# Minibinder design against a STAS domain-containing protein from Pseudonocardia

Target sequence: MNPVPDGPVPGSTAPDGTTPDGTTREETVPGGAAVAEVVLEGELDISTLDGAMRRVEEAERDRPRLLVVDLSQLAFVDSSGVRLVLLAQERARAGGRRLAVRLGTGPALRVFQALGLLDKLDVLPPPPVGETAPGART

Starting binder sequence: SYYMKKEGLEILYNFLEKSNYKEAAILAGGIEALIEFSKLSDKDREELKRLMDDFKKEPSEKNYEALKEAVKRILAQ

Folding the sequences together gives this model.
Amino acid sequence: MNPVPDGPVPGSTAPDGTTPDGTTREETVPGGAAVAEVVLEGELDISTLDGAMRRVEEAERDRPRLLVVDLSQLAFVDSSGVRLVLLAQERARAGGRRLAVRLGTGPALRVFQALGLLDKLDVLPPPPVGETAPGART
Amino acid sequence: SYYMKKEGLEILYNFLEKSNYKEAAILAGGIEALIEFSKLSDKDREELKRLMDDFKKEPSEKNYEALKEAVKRILAQ
């Protein structure tokens, strides 16, 4: 039986869906996934870092041209978030692929901003607050 | 990987130049991460780890400045 997933299973599940906490999404194209997205939720600290790293590593296996790591939904993030992102960035560069991050407006943004990392990473803008037509604000 | 090797220590130095010892104490784990992902000789890594340990035990202006000066010196090599 081939357990390799064609796409992620949404929700917080055991590692077999590569989504221990949060959601992983992929778009499949010829030659592999074009974009994969890992959404981390809850708390990211030393006790949860290994699980979060496994989710990122699972998404990396398909060698997406772009990996998005979304930290915007985290209620808490410390230096473990920095370690996770820097390692993912290093791996993406080594493979000739791109990493982008979504920091949101909460604790992840504050940590990365304070350390001066915003202009060293590909940071996606926060989604629009309140619904307006797509592209009205970014 | 070349980009993060040297840039990590440059990012740290820029942070230490703009910040203060109280903020650095709160962000000590982030500083340690930047050291971890910097390309450093064993000697330089050991020195920065020692200075970080000193700073974490006593987050004072003196220990903050000692860390900043060591990072500056290593970047100048």

All structures and binding outcomes here were computed by a prediction model, and none was measured experimentally.

1. The first variant was Tyr3Ser/Phe37Met. Binder Tyr3 had no stable contact, while Phe37 lay against target Arg83, Leu86 and Leu87. Once these replacements were made, the predicted interaction was severely undermined. Ser3 hydrogen-bonded to target Glu90, and Met37 kept both leucines but lost Arg83. A flexible chain may have covered this patch less well than a ring.

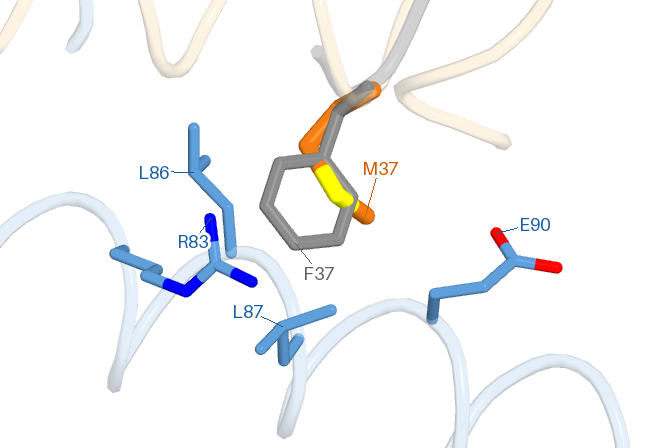
Phe37Met beside Arg83, Leu86, Leu87 and Glu90, with the old side chain gray, the new one orange and target residues blue. The close-ups each come from a single predicted structure, whose polar contacts are dashed; the text follows the consensus of the predictions, so the two can differ.

2. Tyr3Gln/Glu7Gln/Glu32Lys altered the free Tyr3, Glu7, which formed a salt bridge with target Lys120, and Glu32, which grazed target Arg83. Predicted binding fell sharply, and no reliable pose emerged. Removing negative charge and adding a lysine may have suited this basic surface poorly.

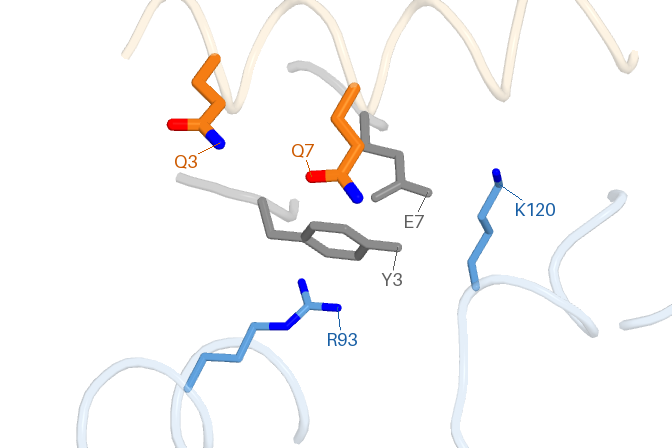
Glu7Gln and Tyr3Gln, overlaid on the earlier pose, near target Arg93 and Lys120.

3. Before Ile11Tyr/Leu34Val, binder Ile11 rested on target Leu117 and Lys120, and Leu34 lightly touched Leu86, Leu115 and Leu117. The computed result was a major setback. The binder adopted another pose, with Tyr11 against target Pro127, Pro128 and Glu131. A bulkier residue at 11 and a shorter one at 34 perhaps no longer fitted the original site.

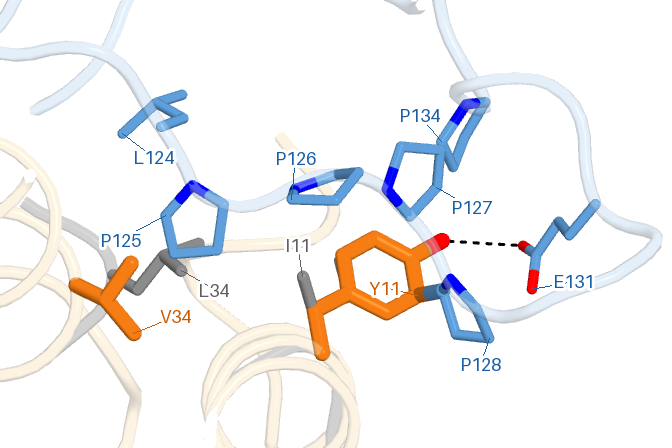
Ile11Tyr/Leu34Val near target Leu124, Pro127, Pro128 and Glu131, with the old binder overlaid on the new pose.

4. Gly29Ala/Phe37His changed a glycine bordering target Ser79 and Arg83, along with the ring covering Arg83, Leu86 and Leu87. This variant was predicted to be a far poorer binder than the starting design and could not be placed with confidence. Polar histidine may have been a poor partner for the leucines, or alanine may have crowded the interface.

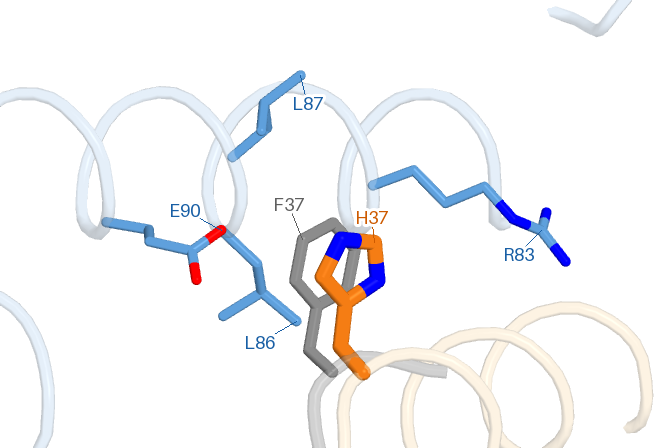
Phe37His, overlaid on the earlier pose, beside target Arg83, Leu86, Leu87 and Glu90.

5. Tyr2Phe/Glu7Asp involved binder Tyr2, which had no lasting contact, and Glu7, the partner of target Lys120. Introduced into the starting design, the pair produced a gain in predicted binding and was carried forward. Phe2 only brushed target Arg93, Asp7 lost the salt bridge, and binder Met4 now met target Leu86. These contacts did not clearly explain the gain, but the bridge was evidently dispensable.

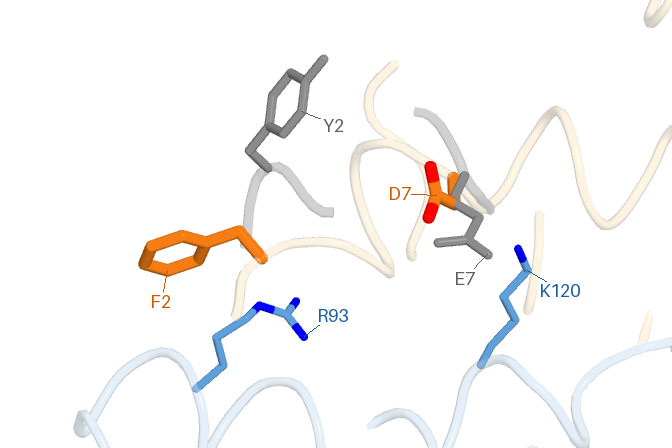
Tyr2Phe/Glu7Asp near target Arg93 and Lys120, with the old binder overlaid on the new pose.

6. Ser1Ile/Phe2Tyr/Phe37Met changed two residues at the edge of target Arg93, plus Phe37, now against Leu86, Leu87 and Glu90. With these in place, the modelled interaction was greatly weakened, leaving no dependable pose. Met37 had again accompanied a loss, although the N-terminal replacements could also have been responsible.

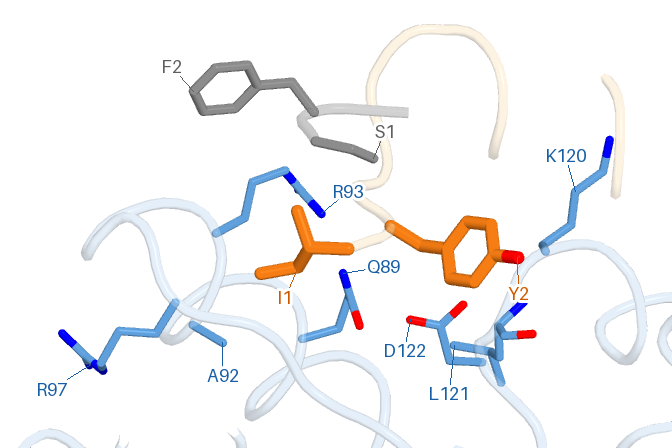
Phe2Tyr and Ser1Ile, overlaid on the earlier pose, near target Gln89, Arg93, Lys120 and Asp122.

7. Phe15Gln/Phe37Val removed two binder rings, the first from target Ala114 and Leu115 and the second from Leu86, Leu87 and Glu90. Predicted binding was much reduced, and the pose became uncertain. Polar glutamine and small valine probably left these largely nonpolar patches poorly covered.

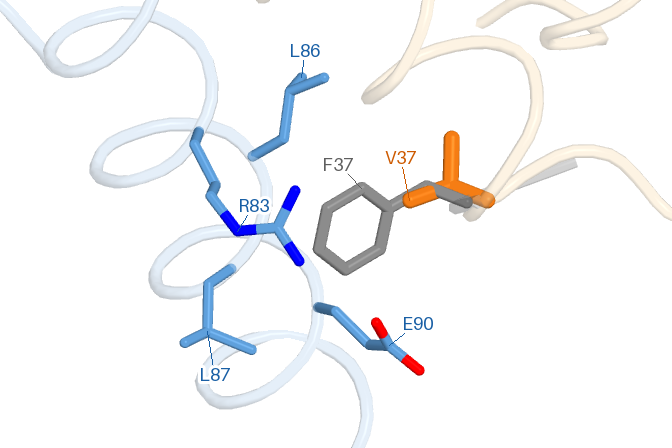
Phe37Val, overlaid on the earlier pose, beside target Arg83, Leu86, Leu87 and Glu90.

8. In Gly8Leu/Ile31Leu/Glu36Asp, the original Gly8 and Ile31 had no regular contacts, and Glu36 paired with target Arg83. The computed outcome was an improvement, and this became the best design so far. Leu8 reached target Leu86, Leu31 reached Leu115, and Asp36 kept the salt bridge. Binder Leu34 also settled onto target Leu117, although Met4 and Phe15 lost their leucine contacts. Added hydrophobic packing was a plausible cause, but no replacement was tested alone.

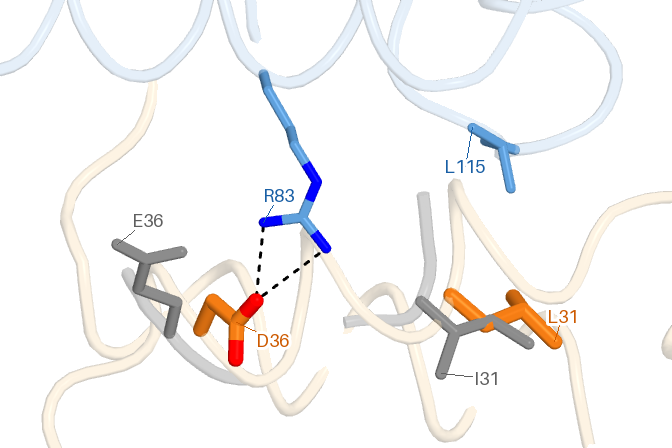
Glu36Asp and Ile31Leu with target Arg83 and Leu115.

9. Gly29Tyr/Gly30Leu enlarged two binder glycines that skimmed target Ser79, with Gly29 also near Arg83 and Gly30 near Leu115. The variant was expected to bind far less well than the best design so far, and no convincing pose was found. The second binder helix probably approached too closely here to admit large side chains.

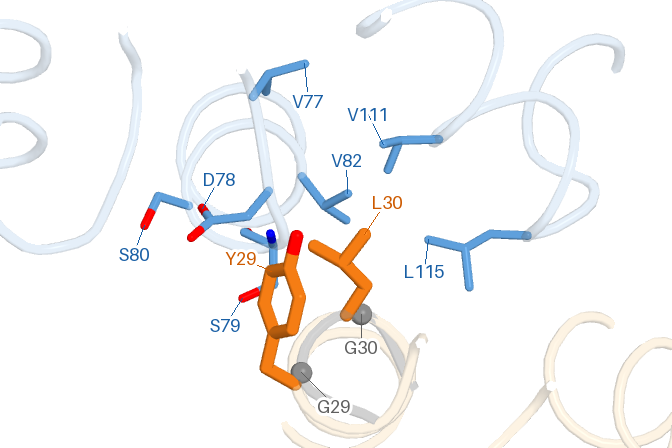
Gly30Leu and Gly29Tyr, overlaid on the earlier pose, near target Asp78, Ser79, Val82 and Leu115.

10. Leu34Ile/Ser38Ala altered Leu34, which sat on target Leu117, and Ser38, which had no stable contact. Introduced into the best design so far, it produced essentially no net change in predicted binding and was not kept. Ile34 touched both target Leu115 and Leu117, and Ala38 remained free, while binder Lys5 lost a salt bridge to target Glu90. An equally large hydrophobic residue apparently served as well at 34.

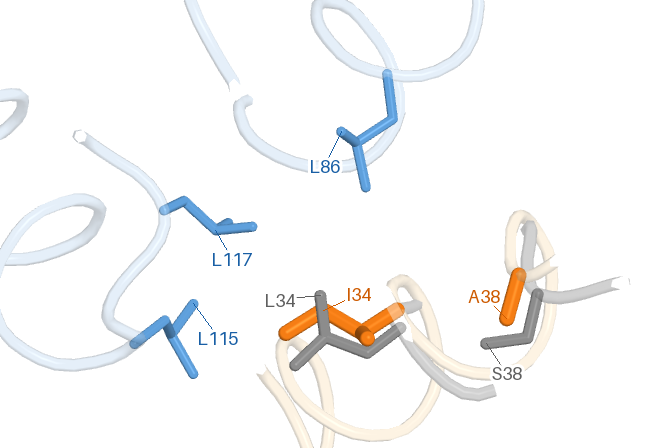
Leu34Ile/Ser38Ala near target Leu86, Leu115 and Leu117.

11. Leu8Ser/Gly30Met replaced the leucine on target Leu86 and the glycine beside Ser79 and Leu115. Once both were changed, the predicted interaction was badly undermined. Met30 packed against target Asp78, Ser79, Val82, Val111 and Leu115, but Ser8 held nothing, and binder Leu27, Leu34 and Lys5 lost contacts. Methionine may have wedged the helix away while serine uncovered Leu86.

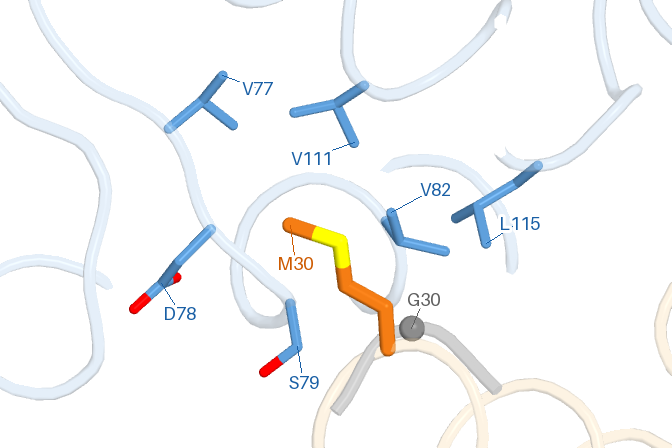
Gly30Met among target Asp78, Ser79, Val82, Val111 and Leu115.

12. Ala33Phe/Asp36Asn changed two binder residues that met target Arg83, one by packing and one by a salt bridge. Modelled binding dropped steeply, with no trustworthy pose. The ring was possibly too large for the space, and neutral asparagine could not offset the arginine's charge.

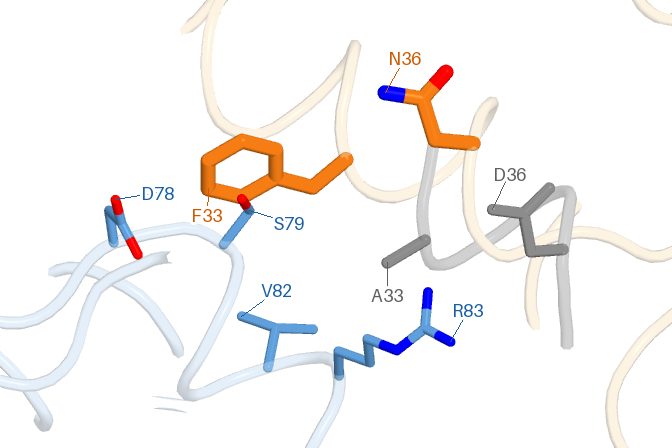
Ala33Phe/Asp36Asn near target Asp78, Ser79, Val82 and Arg83.

13. Leu16Phe/Asp36Glu/Tyr64Ala combined two positions lacking steady target contacts with the aspartate bridging to target Arg83. The prediction was a large setback. Glu36 kept the bridge, Phe16 and Ala64 stayed out of contact, and binder Lys5 lost target Glu90. The contacts explained little, and the replacements at 16 and 64 may instead have disturbed the binder's own fold.

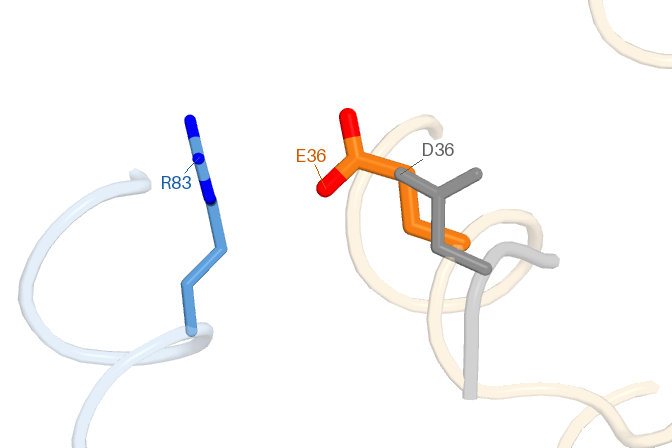
Asp36Glu with target Arg83.

14. Before Phe2Asn/Leu34Val, binder Phe2 grazed target Gln89 and Lys120, and Leu34 lay on Leu117. The variant was predicted to be a much poorer binder than the best design so far. Neither new residue held a contact, and binder Leu8 lost target Leu86. Valine, unlike isoleucine, seemed too short, though Asn2 may have contributed.

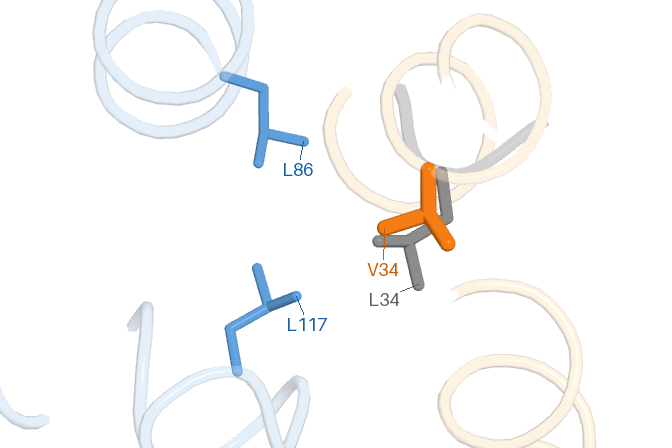
Leu34Val near target Leu86 and Leu117.

15. Phe15Tyr/Leu34Asp changed the binder residues resting on target Ala114 and Leu117, respectively. Introduced into the best design so far, the pair produced a heavy loss in predicted binding and left the pose unresolved. Burying a carboxylate among leucines was probably costly, and the effect of the added hydroxyl could not be separated from it.

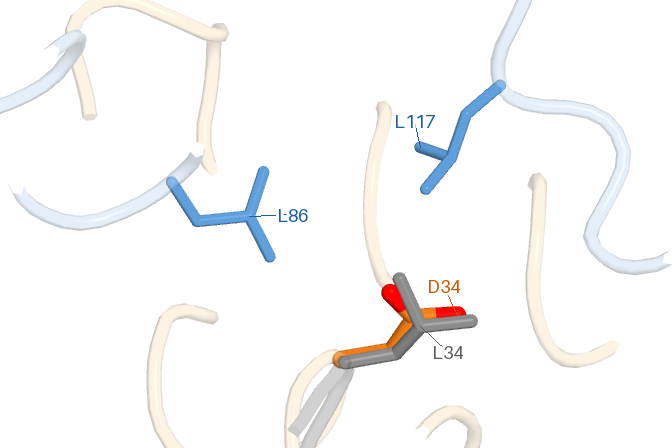
Leu34Asp, overlaid on the earlier pose, near target Leu86 and Leu117.

16. Glu32Leu/Ala33Gln/Asp36Pro altered the binder residues around target Arg83, where Glu32 and Asp36 formed salt bridges and Ala33 packed. With these replacements made, the computed interaction was strongly undermined, and no reliable pose remained. Both acidic partners were gone, and proline may also have distorted the helix.

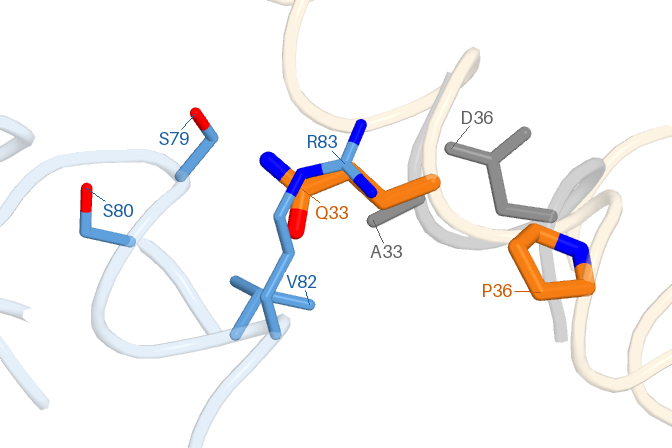
Ala33Gln and Asp36Pro, overlaid on the earlier pose, near target Ser79, Ser80, Val82 and Arg83.

The best design overall was variant 8, carrying Tyr2Phe/Glu7Asp/Gly8Leu/Ile31Leu/Glu36Asp. It was predicted to bind far better than the starting design, with a confidently modelled interface.

Final binder sequence: SFYMKKDLLEILYNFLEKSNYKEAAILAGGLEALIDFSKLSDKDREELKRLMDDFKKEPSEKNYEALKEAVKRILAQ

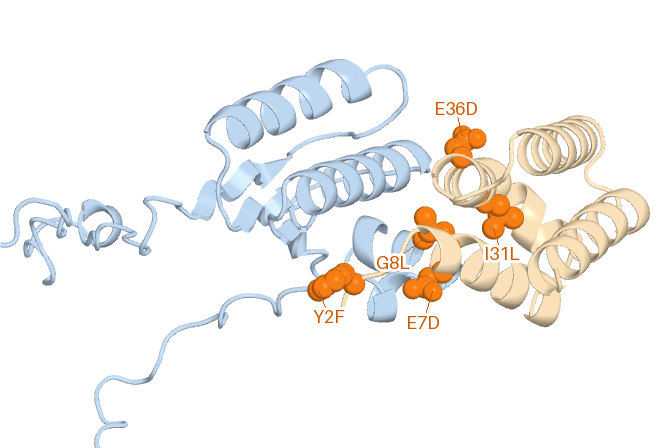
The final complex, with the target pale blue, the binder pale orange and side chains that differ from the start as orange spheres.

The predictions favored hydrophobic coverage of the target's leucine-rich surface. Binder Leu8 and Phe37 covered Leu86, with Phe37 also on Leu87 and Arg83. Binder Leu27 and Leu31 met Leu115, Ile11 and Leu34 met Leu117, and Phe15 met Ala114. Position 34 appeared to accept leucine or isoleucine.

Around this core, the favored design placed acidic Glu32 and Asp36 at target Arg83, and basic Lys5 at target Glu90. Its N-terminus formed backbone hydrogen bonds from Ser1 to target Asp122 and from Tyr3 to target Lys120, while Tyr3 also packed on target Leu86, Gln89 and Leu121. A salt bridge to Lys120 was not required.

The predictions disfavored enlarging binder positions 29, 30 and 33, replacing Phe37, putting short or polar residues at 8, 15 or 34, and removing the acids near target Arg83. Because every variant combined replacements, these preferences remain inferences at the level of single positions.